# Tuning a minibinder against type-4 uracil-DNA glycosylase

A tyrosine on the first helix of a bacterial type-4 uracil-DNA glycosylase marks this binding site, which spans helices, strands and loops. The binder is a helical protein of 82 residues. All structures and binding effects here are computed, not measured.

Target: MVVTERARKIRSYLENLSIFEDEICLPPVPEPEPRELRVLHGSIDPLPVNLESFGKSISNCQKCPLGKTRTKFVFGDGNPEARIVFVGEAPGGEEDRTGIPFVGRAGKLLDEMLSEVGLTRQHVYICNTLKCRPPNNRDPEESEKAACRPYLRTQLSLISPDIIVCLGRHAASELLGTDEAMGRLRGRVFPYEGMQALVTYHPAYYLRNMTQRVHGESDFQQLRKLFDELPPR

Starting binder: MRLTEREFKRRLEEIKAAAKSKEQMAMRALNLIQAVDMSEQVADKAFRHIENFLHKPMSPDALIERIVILLKYNGVFLPEPQ

Predicted starting complex, target first:
Amino acid sequence: MVVTERARKIRSYLENLSIFEDEICLPPVPEPEPRELRVLHGSIDPLPVNLESFGKSISNCQKCPLGKTRTKFVFGDGNPEARIVFVGEAPGGEEDRTGIPFVGRAGKLLDEMLSEVGLTRQHVYICNTLKCRPPNNRDPEESEKAACRPYLRTQLSLISPDIIVCLGRHAASELLGTDEAMGRLRGRVFPYEGMQALVTYHPAYYLRNMTQRVHGESDFQQLRKLFDELPPR
Amino acid sequence: MRLTEREFKRRLEEIKAAAKSKEQMAMRALNLIQAVDMSEQVADKAFRHIENFLHKPMSPDALIERIVILLKYNGVFLPEPQ
Repeated sequence: MVVTERARKIRSYLENLSIFEDEICLPPVPEPEPRELRVLHGSIDPLPVNLESFGKSISNCQKCPLGKTRTKFVFGDGNPEARIVFVGEAPGGEEDRTGIPFVGRAGKLLDEMLSEVGLTRQHVYICNTLKCRPPNNRDPEESEKAACRPYLRTQLSLISPDIIVCLGRHAASELLGTDEAMGRLRGRVFPYEGMQALVTYHPAYYLRNMTQRVHGESDFQQLRKLFDELPPR
Repeated sequence: MRLTEREFKRRLEEIKAAAKSKEQMAMRALNLIQAVDMSEQVADKAFRHIENFLHKPMSPDALIERIVILLKYNGVFLPEPQ
């Protein structure tokens, strides 16, 4: 039975809330003794084959029409133990040809913005709401996002980041369920299922609107601050 | 103990349905996870999801989904019977 420092902390917190007074009304579920306090040394688990094996298991996906038109499935790329996950919109032409997210011009700008705050691709994980390129780089359809949504949710469960960065309105809409304009969303941090979601424009927007790059710089400085404030893992 | 994915999810769904608070759900989910055979690294990730559930906005359904997916893709569950 696994007893980690985190499990001890959780159990201690809950025991101090007198939670046991309500348990007599719960259904019959096996409950081990709350004092399971074992030292967790001596075990080394291989990192992180579970994310890779999941990606391989879905690489031939045909759950929406984009599976028929894509060249390559673009699962995601980066550190499978990352504390920060970037979520963009969809693969473009370069991503579709290579199978790697954010490798075109927008991806190069993303790399620059990361480096300006002392981060690299080795610190983060990068993916999109869609894993397949829409024809002619059109906007994602809601039915396509819905079909692909389980994959993003699985990636988030397996990576378990502290911070998600929504790159553009499609990522923000997908994760936060909001119709708010990007100008009102960017630079703000929202709760998302136990994580913190920071919203910024997609890097392609900054490429078309260079005067707006100061906002992207500010958003990435805020990302660095959130990252620096994270407790030890 | 070892469980199938279906049986583990069923137990979490029962815990959710019976819990009168997120704290009760968290304690029982913690107990269930500690009873299931898994590596320290996988268990700690599951406990992070429980910790987030206790202290941050997160639905019971999201918690169940996160834990089930985590255990599934880390080889924790027995194969389903045919």

Each variant makes swaps in the binder and is compared with the baseline, the best design up to that point.

## 1. A62Q/E65R

A62Q/E65R sharply decreases predicted affinity. On binder helix 4, A62 rests against target E193 and E65 forms a salt bridge with target R153. The variant has no reliable pose. Facing one arginine with another may be responsible, though the swaps cannot be separated.

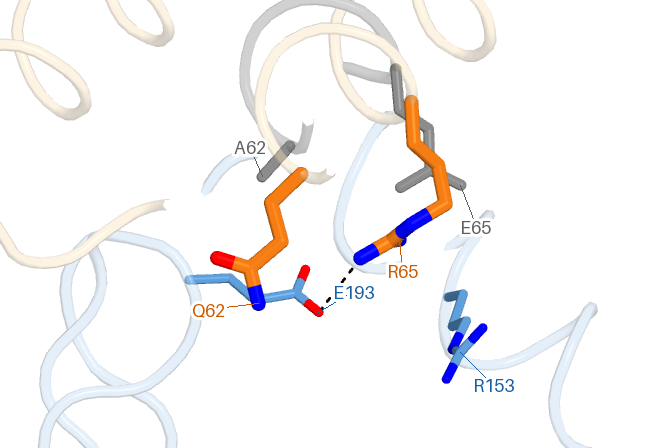
E65R and A62Q near target R153 and E193, with old side chains gray, new ones orange and target residues blue. In every panel, a dashed line is a polar contact in that particular model; the description keeps to bonds found in a majority of the models.

## 2. I50L/P57K

With I50L/P57K, predicted binding is essentially unchanged. Leucine on helix 3 only grazes target I10, where isoleucine packs. In the following loop, lysine keeps proline's contact with target P191 and its hydrogen bond to G194, a backbone link that needs no particular side chain. The baseline stands.

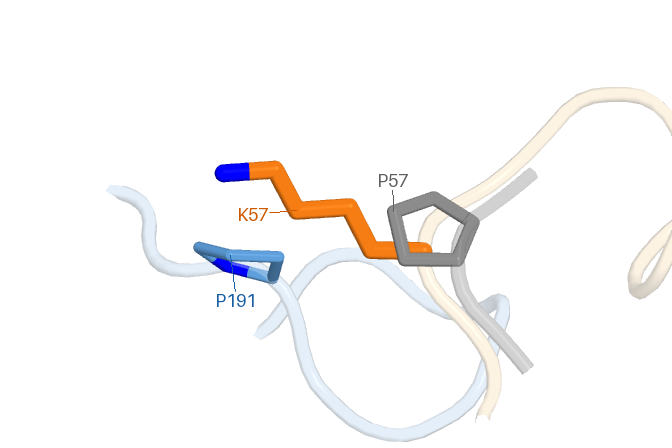
P57K beside target P191.

## 3. M27K/E65Q

M27K/E65Q is predicted to bind far worse. On helix 2, lysine keeps methionine's contact with target L14 but loses R11. Glutamine gives up the salt bridge to target R153, and the pose shifts. Both swaps make the binder more positive near target arginines, so either could be costly.

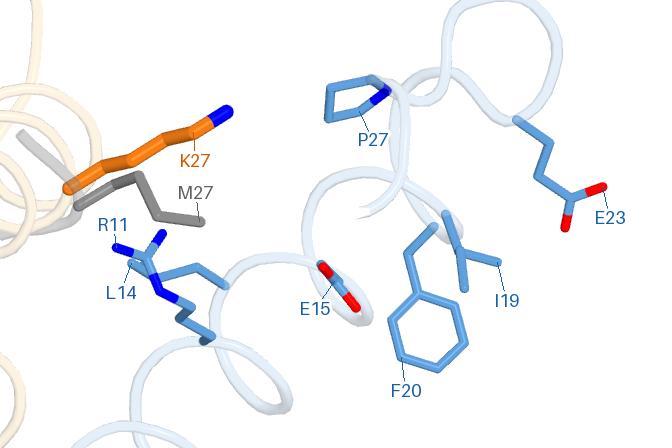
M27K with target R11, L14 and nearby residues.

## 4. N52K

N52K increases predicted affinity and becomes the baseline. Asparagine on helix 3 hydrogen-bonds to the backbone of target G194. Lysine still packs there, but bonds instead to the target's S160 side chain and the backbone of S160 and P161. Its reach and charged tip probably suit these loop oxygens. Binder R48 also gains a salt bridge with target E81.

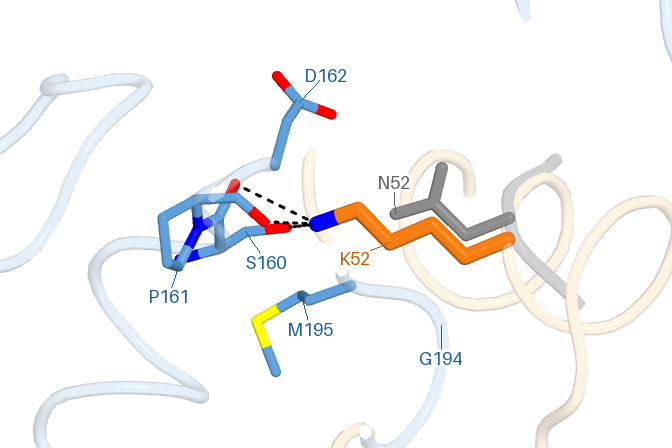
N52K among target S160, P161, D162, G194 and M195.

## 5. M27E/R28M

M27E/R28M is expected to enhance affinity, and both swaps carry forward. On helix 2, glutamate retains only target L14 of methionine's partners, while M28 packs against target I24, where arginine had no lasting contact. The pose shifts. New hydrophobic packing or reduced positive charge could help, but neither swap is tested alone.

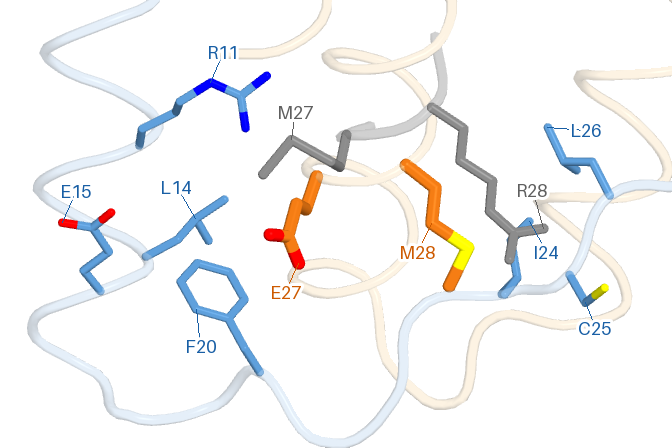
M27E and R28M near target R11, L14, I24 and L26.

## 6. E65K/L78H

Predicted binding is much weaker with E65K/L78H. Lysine replaces the salt bridge to target R153 with a pairing of like charges, and histidine in the binder's tail loses leucine's contact with target P32. Repulsion is a plausible cause, although the tail may contribute.

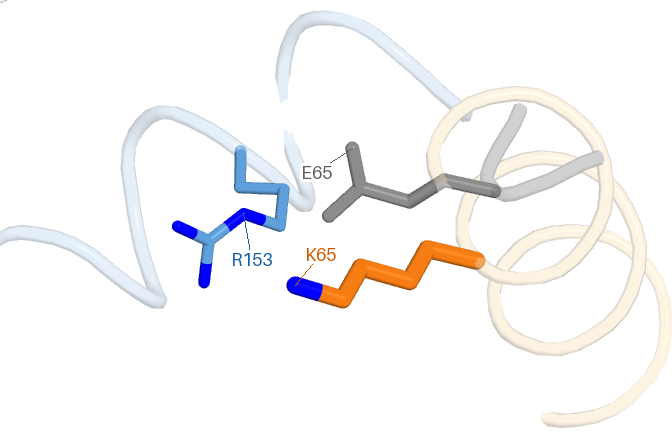
E65K beside target R153.

## 7. H55V

H55V is inferior by the score. Histidine at the end of helix 3 lies against target Y13, whereas valine makes no persistent target contact. It is probably too short to reach the ring.

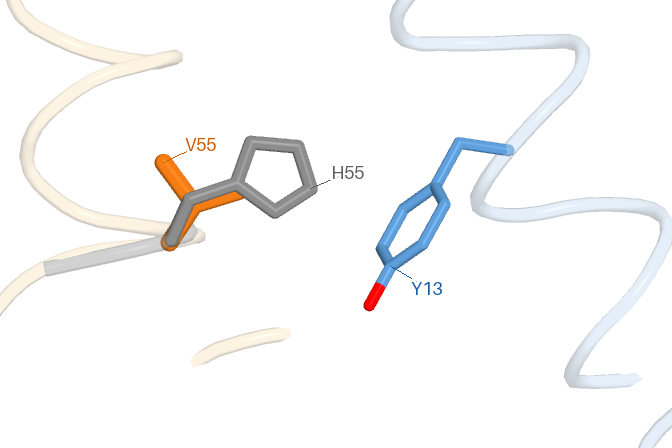
H55V beside target Y13.

## 8. F47W

F47W is expected to reduce affinity. Tryptophan on helix 3 touches the same target residues as phenylalanine: T4, R6 and A7. Despite added packing elsewhere, binder Q34 and L70 lose hydrogen bonds to target V2 and S157, respectively. The larger ring may disturb how the binder sits.

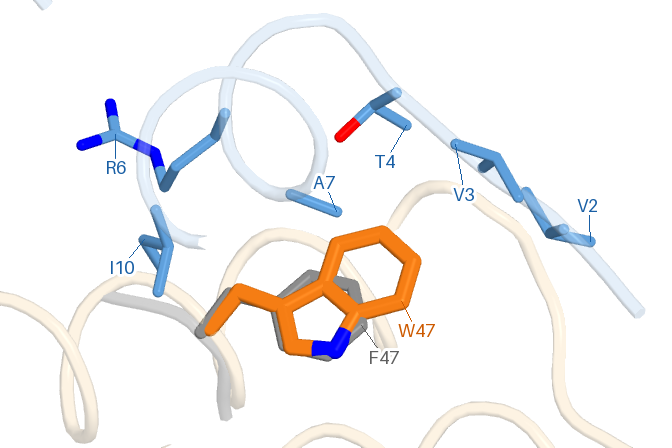
F47W near target T4, R6, A7 and I10.

## 9. E27M/K52N

Predicted affinity decreases steeply with E27M/K52N, which restores two starting residues. Methionine adds target R11 and F20 to the L14 contact. Asparagine loses lysine's bonds to target S160 and P161 and hardly reaches G194. This fits the benefit of N52K alone, but leaves the share of position 27 uncertain.

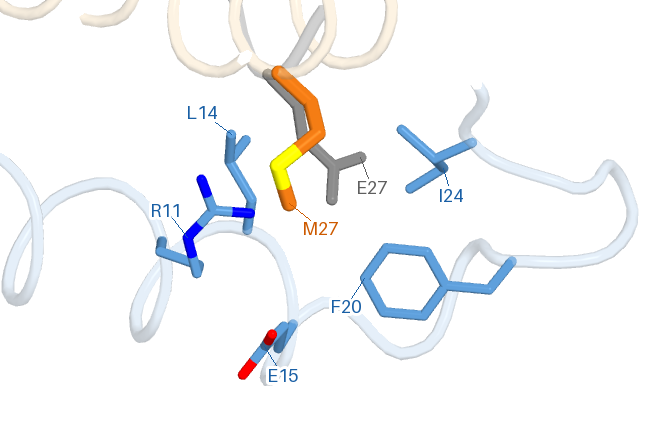
E27M near target R11, L14 and F20.

## 10. A43D/E65Q

A43D/E65Q is far inferior by the score, and no dependable pose emerges. Aspartate puts a charge on helix 3 where alanine meets hydrophobic target V2, while glutamine removes the charge that pairs with target R153. Either could unsettle the interface.

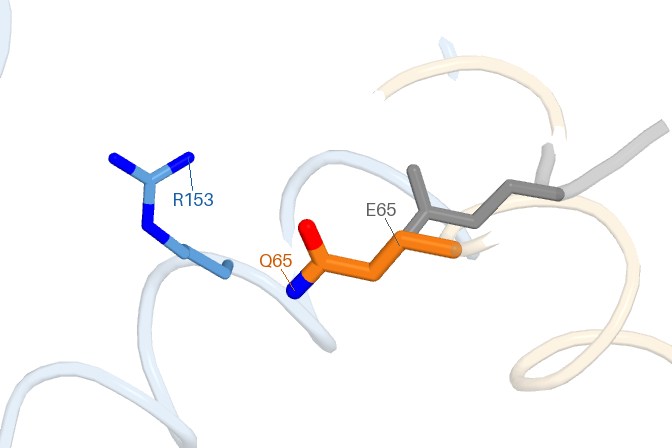
E65Q beside target R153.

## 11. E14L/I69S

E14L/I69S greatly weakens predicted binding. On helix 1, glutamate only brushes target L26 and P27, and leucine finds no regular partner. On helix 4, isoleucine packs against target T154 and S157, which the small, polar serine scarcely reaches. That lost packing is the likelier cause.

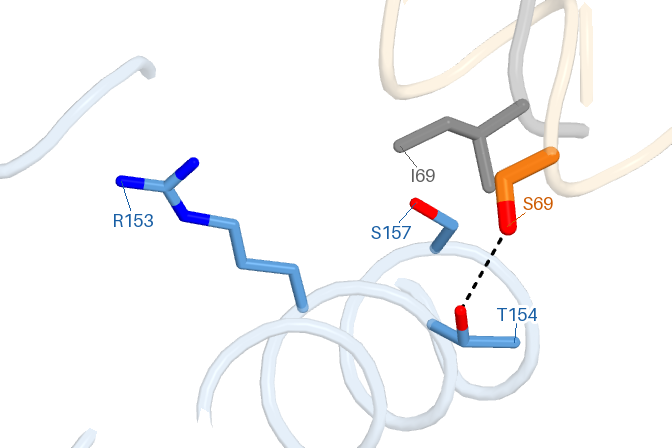
I69S near target R153, T154 and S157.

## 12. H55R

H55R leaves predicted affinity about level and is not adopted. The pose shifts, but arginine lies against target Y13 as histidine does. Its long chain and flat tip can apparently cover a ring that valine misses.

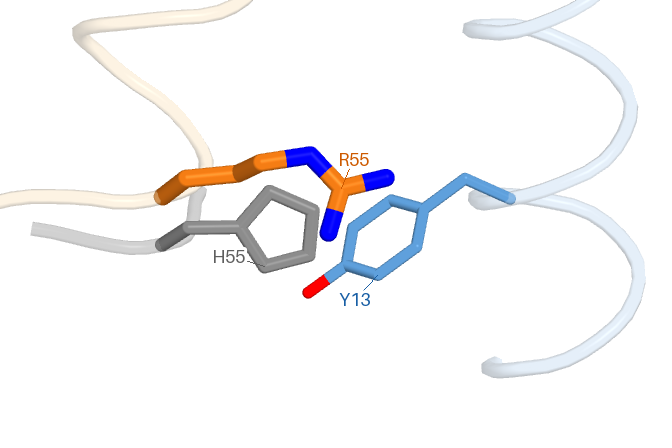
H55R beside target Y13.

## 13. R66V

R66V is predicted to bind worse. Arginine on helix 4 forms a salt bridge with target E193 and hydrogen bonds to R153 and S157. Valine keeps only the packing on S157, and the pose shifts. Those polar links seem to outweigh any repulsion between binder R66 and target R153.

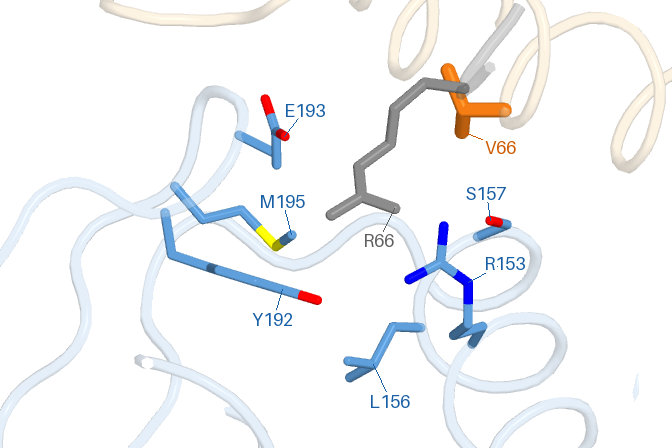
R66V near target R153, S157 and E193.

## 14. R11D/P79L

Predicted affinity decreases with R11D/P79L. Aspartate on helix 1 loses arginine's contact with target V29. In the tail, leucine packs against target L40, whereas proline only skims R35. The pose shifts, and these peripheral contacts do not clearly explain the loss.

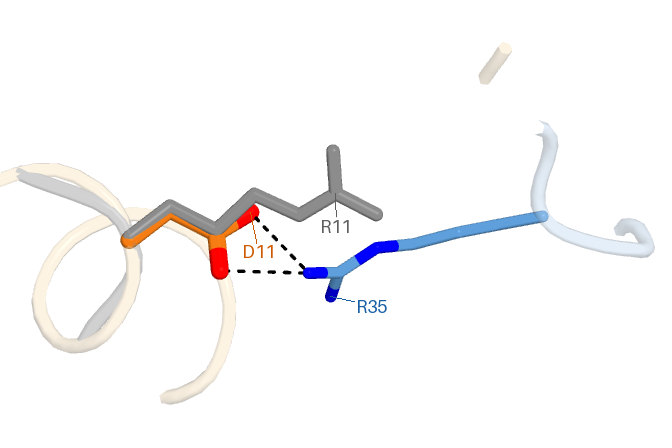
R11D near target R35, with the old binder laid onto the new pose.

## 15. R2Y/I69V

R2Y/I69V is comparable by the score, so the baseline stays. Neither residue at binder position 2 holds a target contact here. Although the pose shifts, valine preserves isoleucine's packing on target T154 and S157, suggesting that a smaller branched hydrophobe suffices.

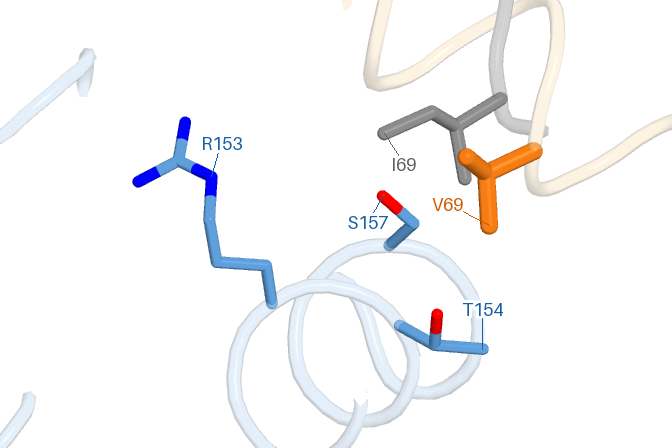
I69V near target R153, T154 and S157.

## 16. R48E

R48E makes little difference to predicted binding and is set aside. Arginine on helix 3 pairs with target E81 but sits near positive R6 and R233. Glutamate pairs with R233 but sits near negative D162. In this mixed patch, attraction and repulsion may balance for either charge.

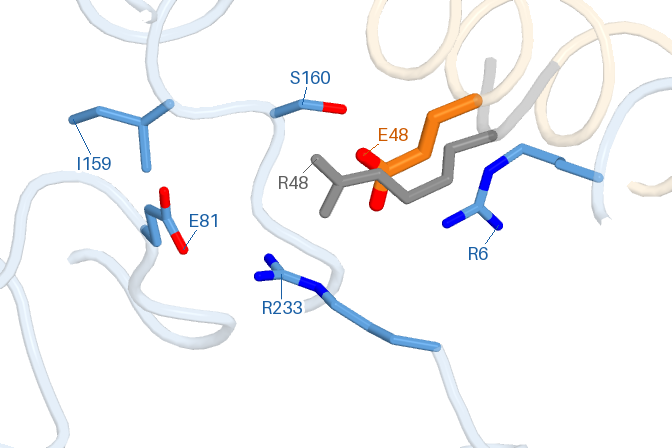
R48E among target R6, E81 and R233.

## 17. H55R/K56R

Predicted binding is stronger with H55R/K56R, and both swaps are kept. R55 maintains the contact with target Y13. In the adjoining loop, lysine touches only target G194, while arginine extends across M195 and Q196 too. Since H55R alone is neutral, K56R probably supplies the gain, though it may depend on its neighbor.

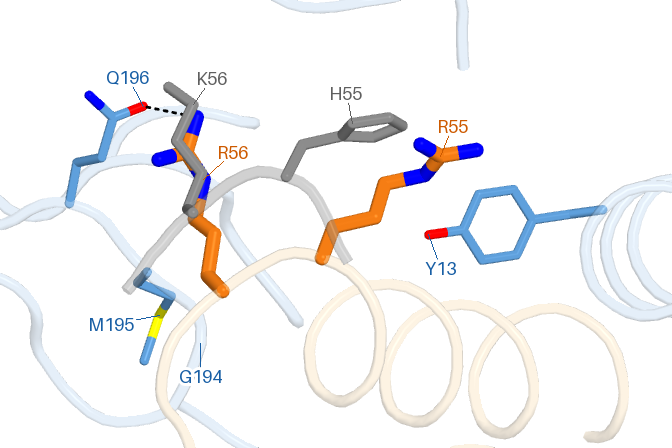
K56R and H55R near target Y13, G194, M195 and Q196.

## The final design

The best design carries M27E/R28M/N52K/H55R/K56R. It is predicted to bind far better than the start, with a confidently modelled interface.

Final binder: MRLTEREFKRRLEEIKAAAKSKEQMAEMALNLIQAVDMSEQVADKAFRHIEKFLRRPMSPDALIERIVILLKYNGVFLPEPQ

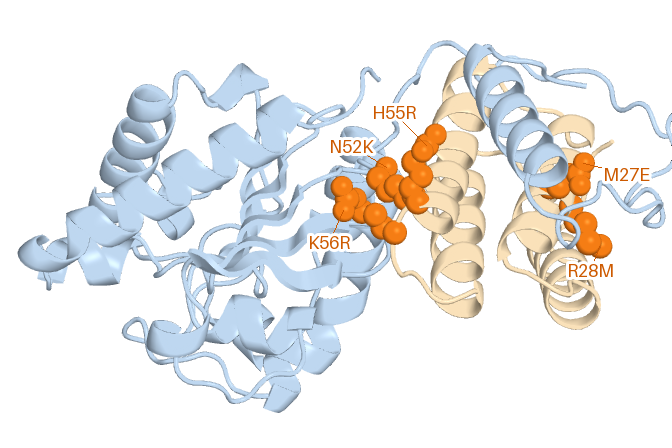
The whole complex, with the target pale blue, the binder pale orange and changed side chains as orange spheres.

## What this target wants

On binder helix 4, the predictions favor E65 opposite target R153, R66 opposite target E193, and isoleucine or valine at 69 against target T154 and S157. Every variant replacing E65 fares much worse, although each includes a second swap.

On helix 3 and the next loop, they favor lysine at 52 for the target's S160 loop, histidine or arginine at 55 for target Y13, and arginine at 56 along target G194 to Q196. Phenylalanine suits position 47, while 48 accepts either charge. On helix 2, E27 and M28 are favored as a pair, though M28's packing does not persist in the final model.

The predictions argue against removing or reversing the charge at 65, enlarging F47 to tryptophan, and placing short side chains at 52, 55 or 66. Serine at 69 and aspartate at 43 are also suspect, but appear only alongside other swaps.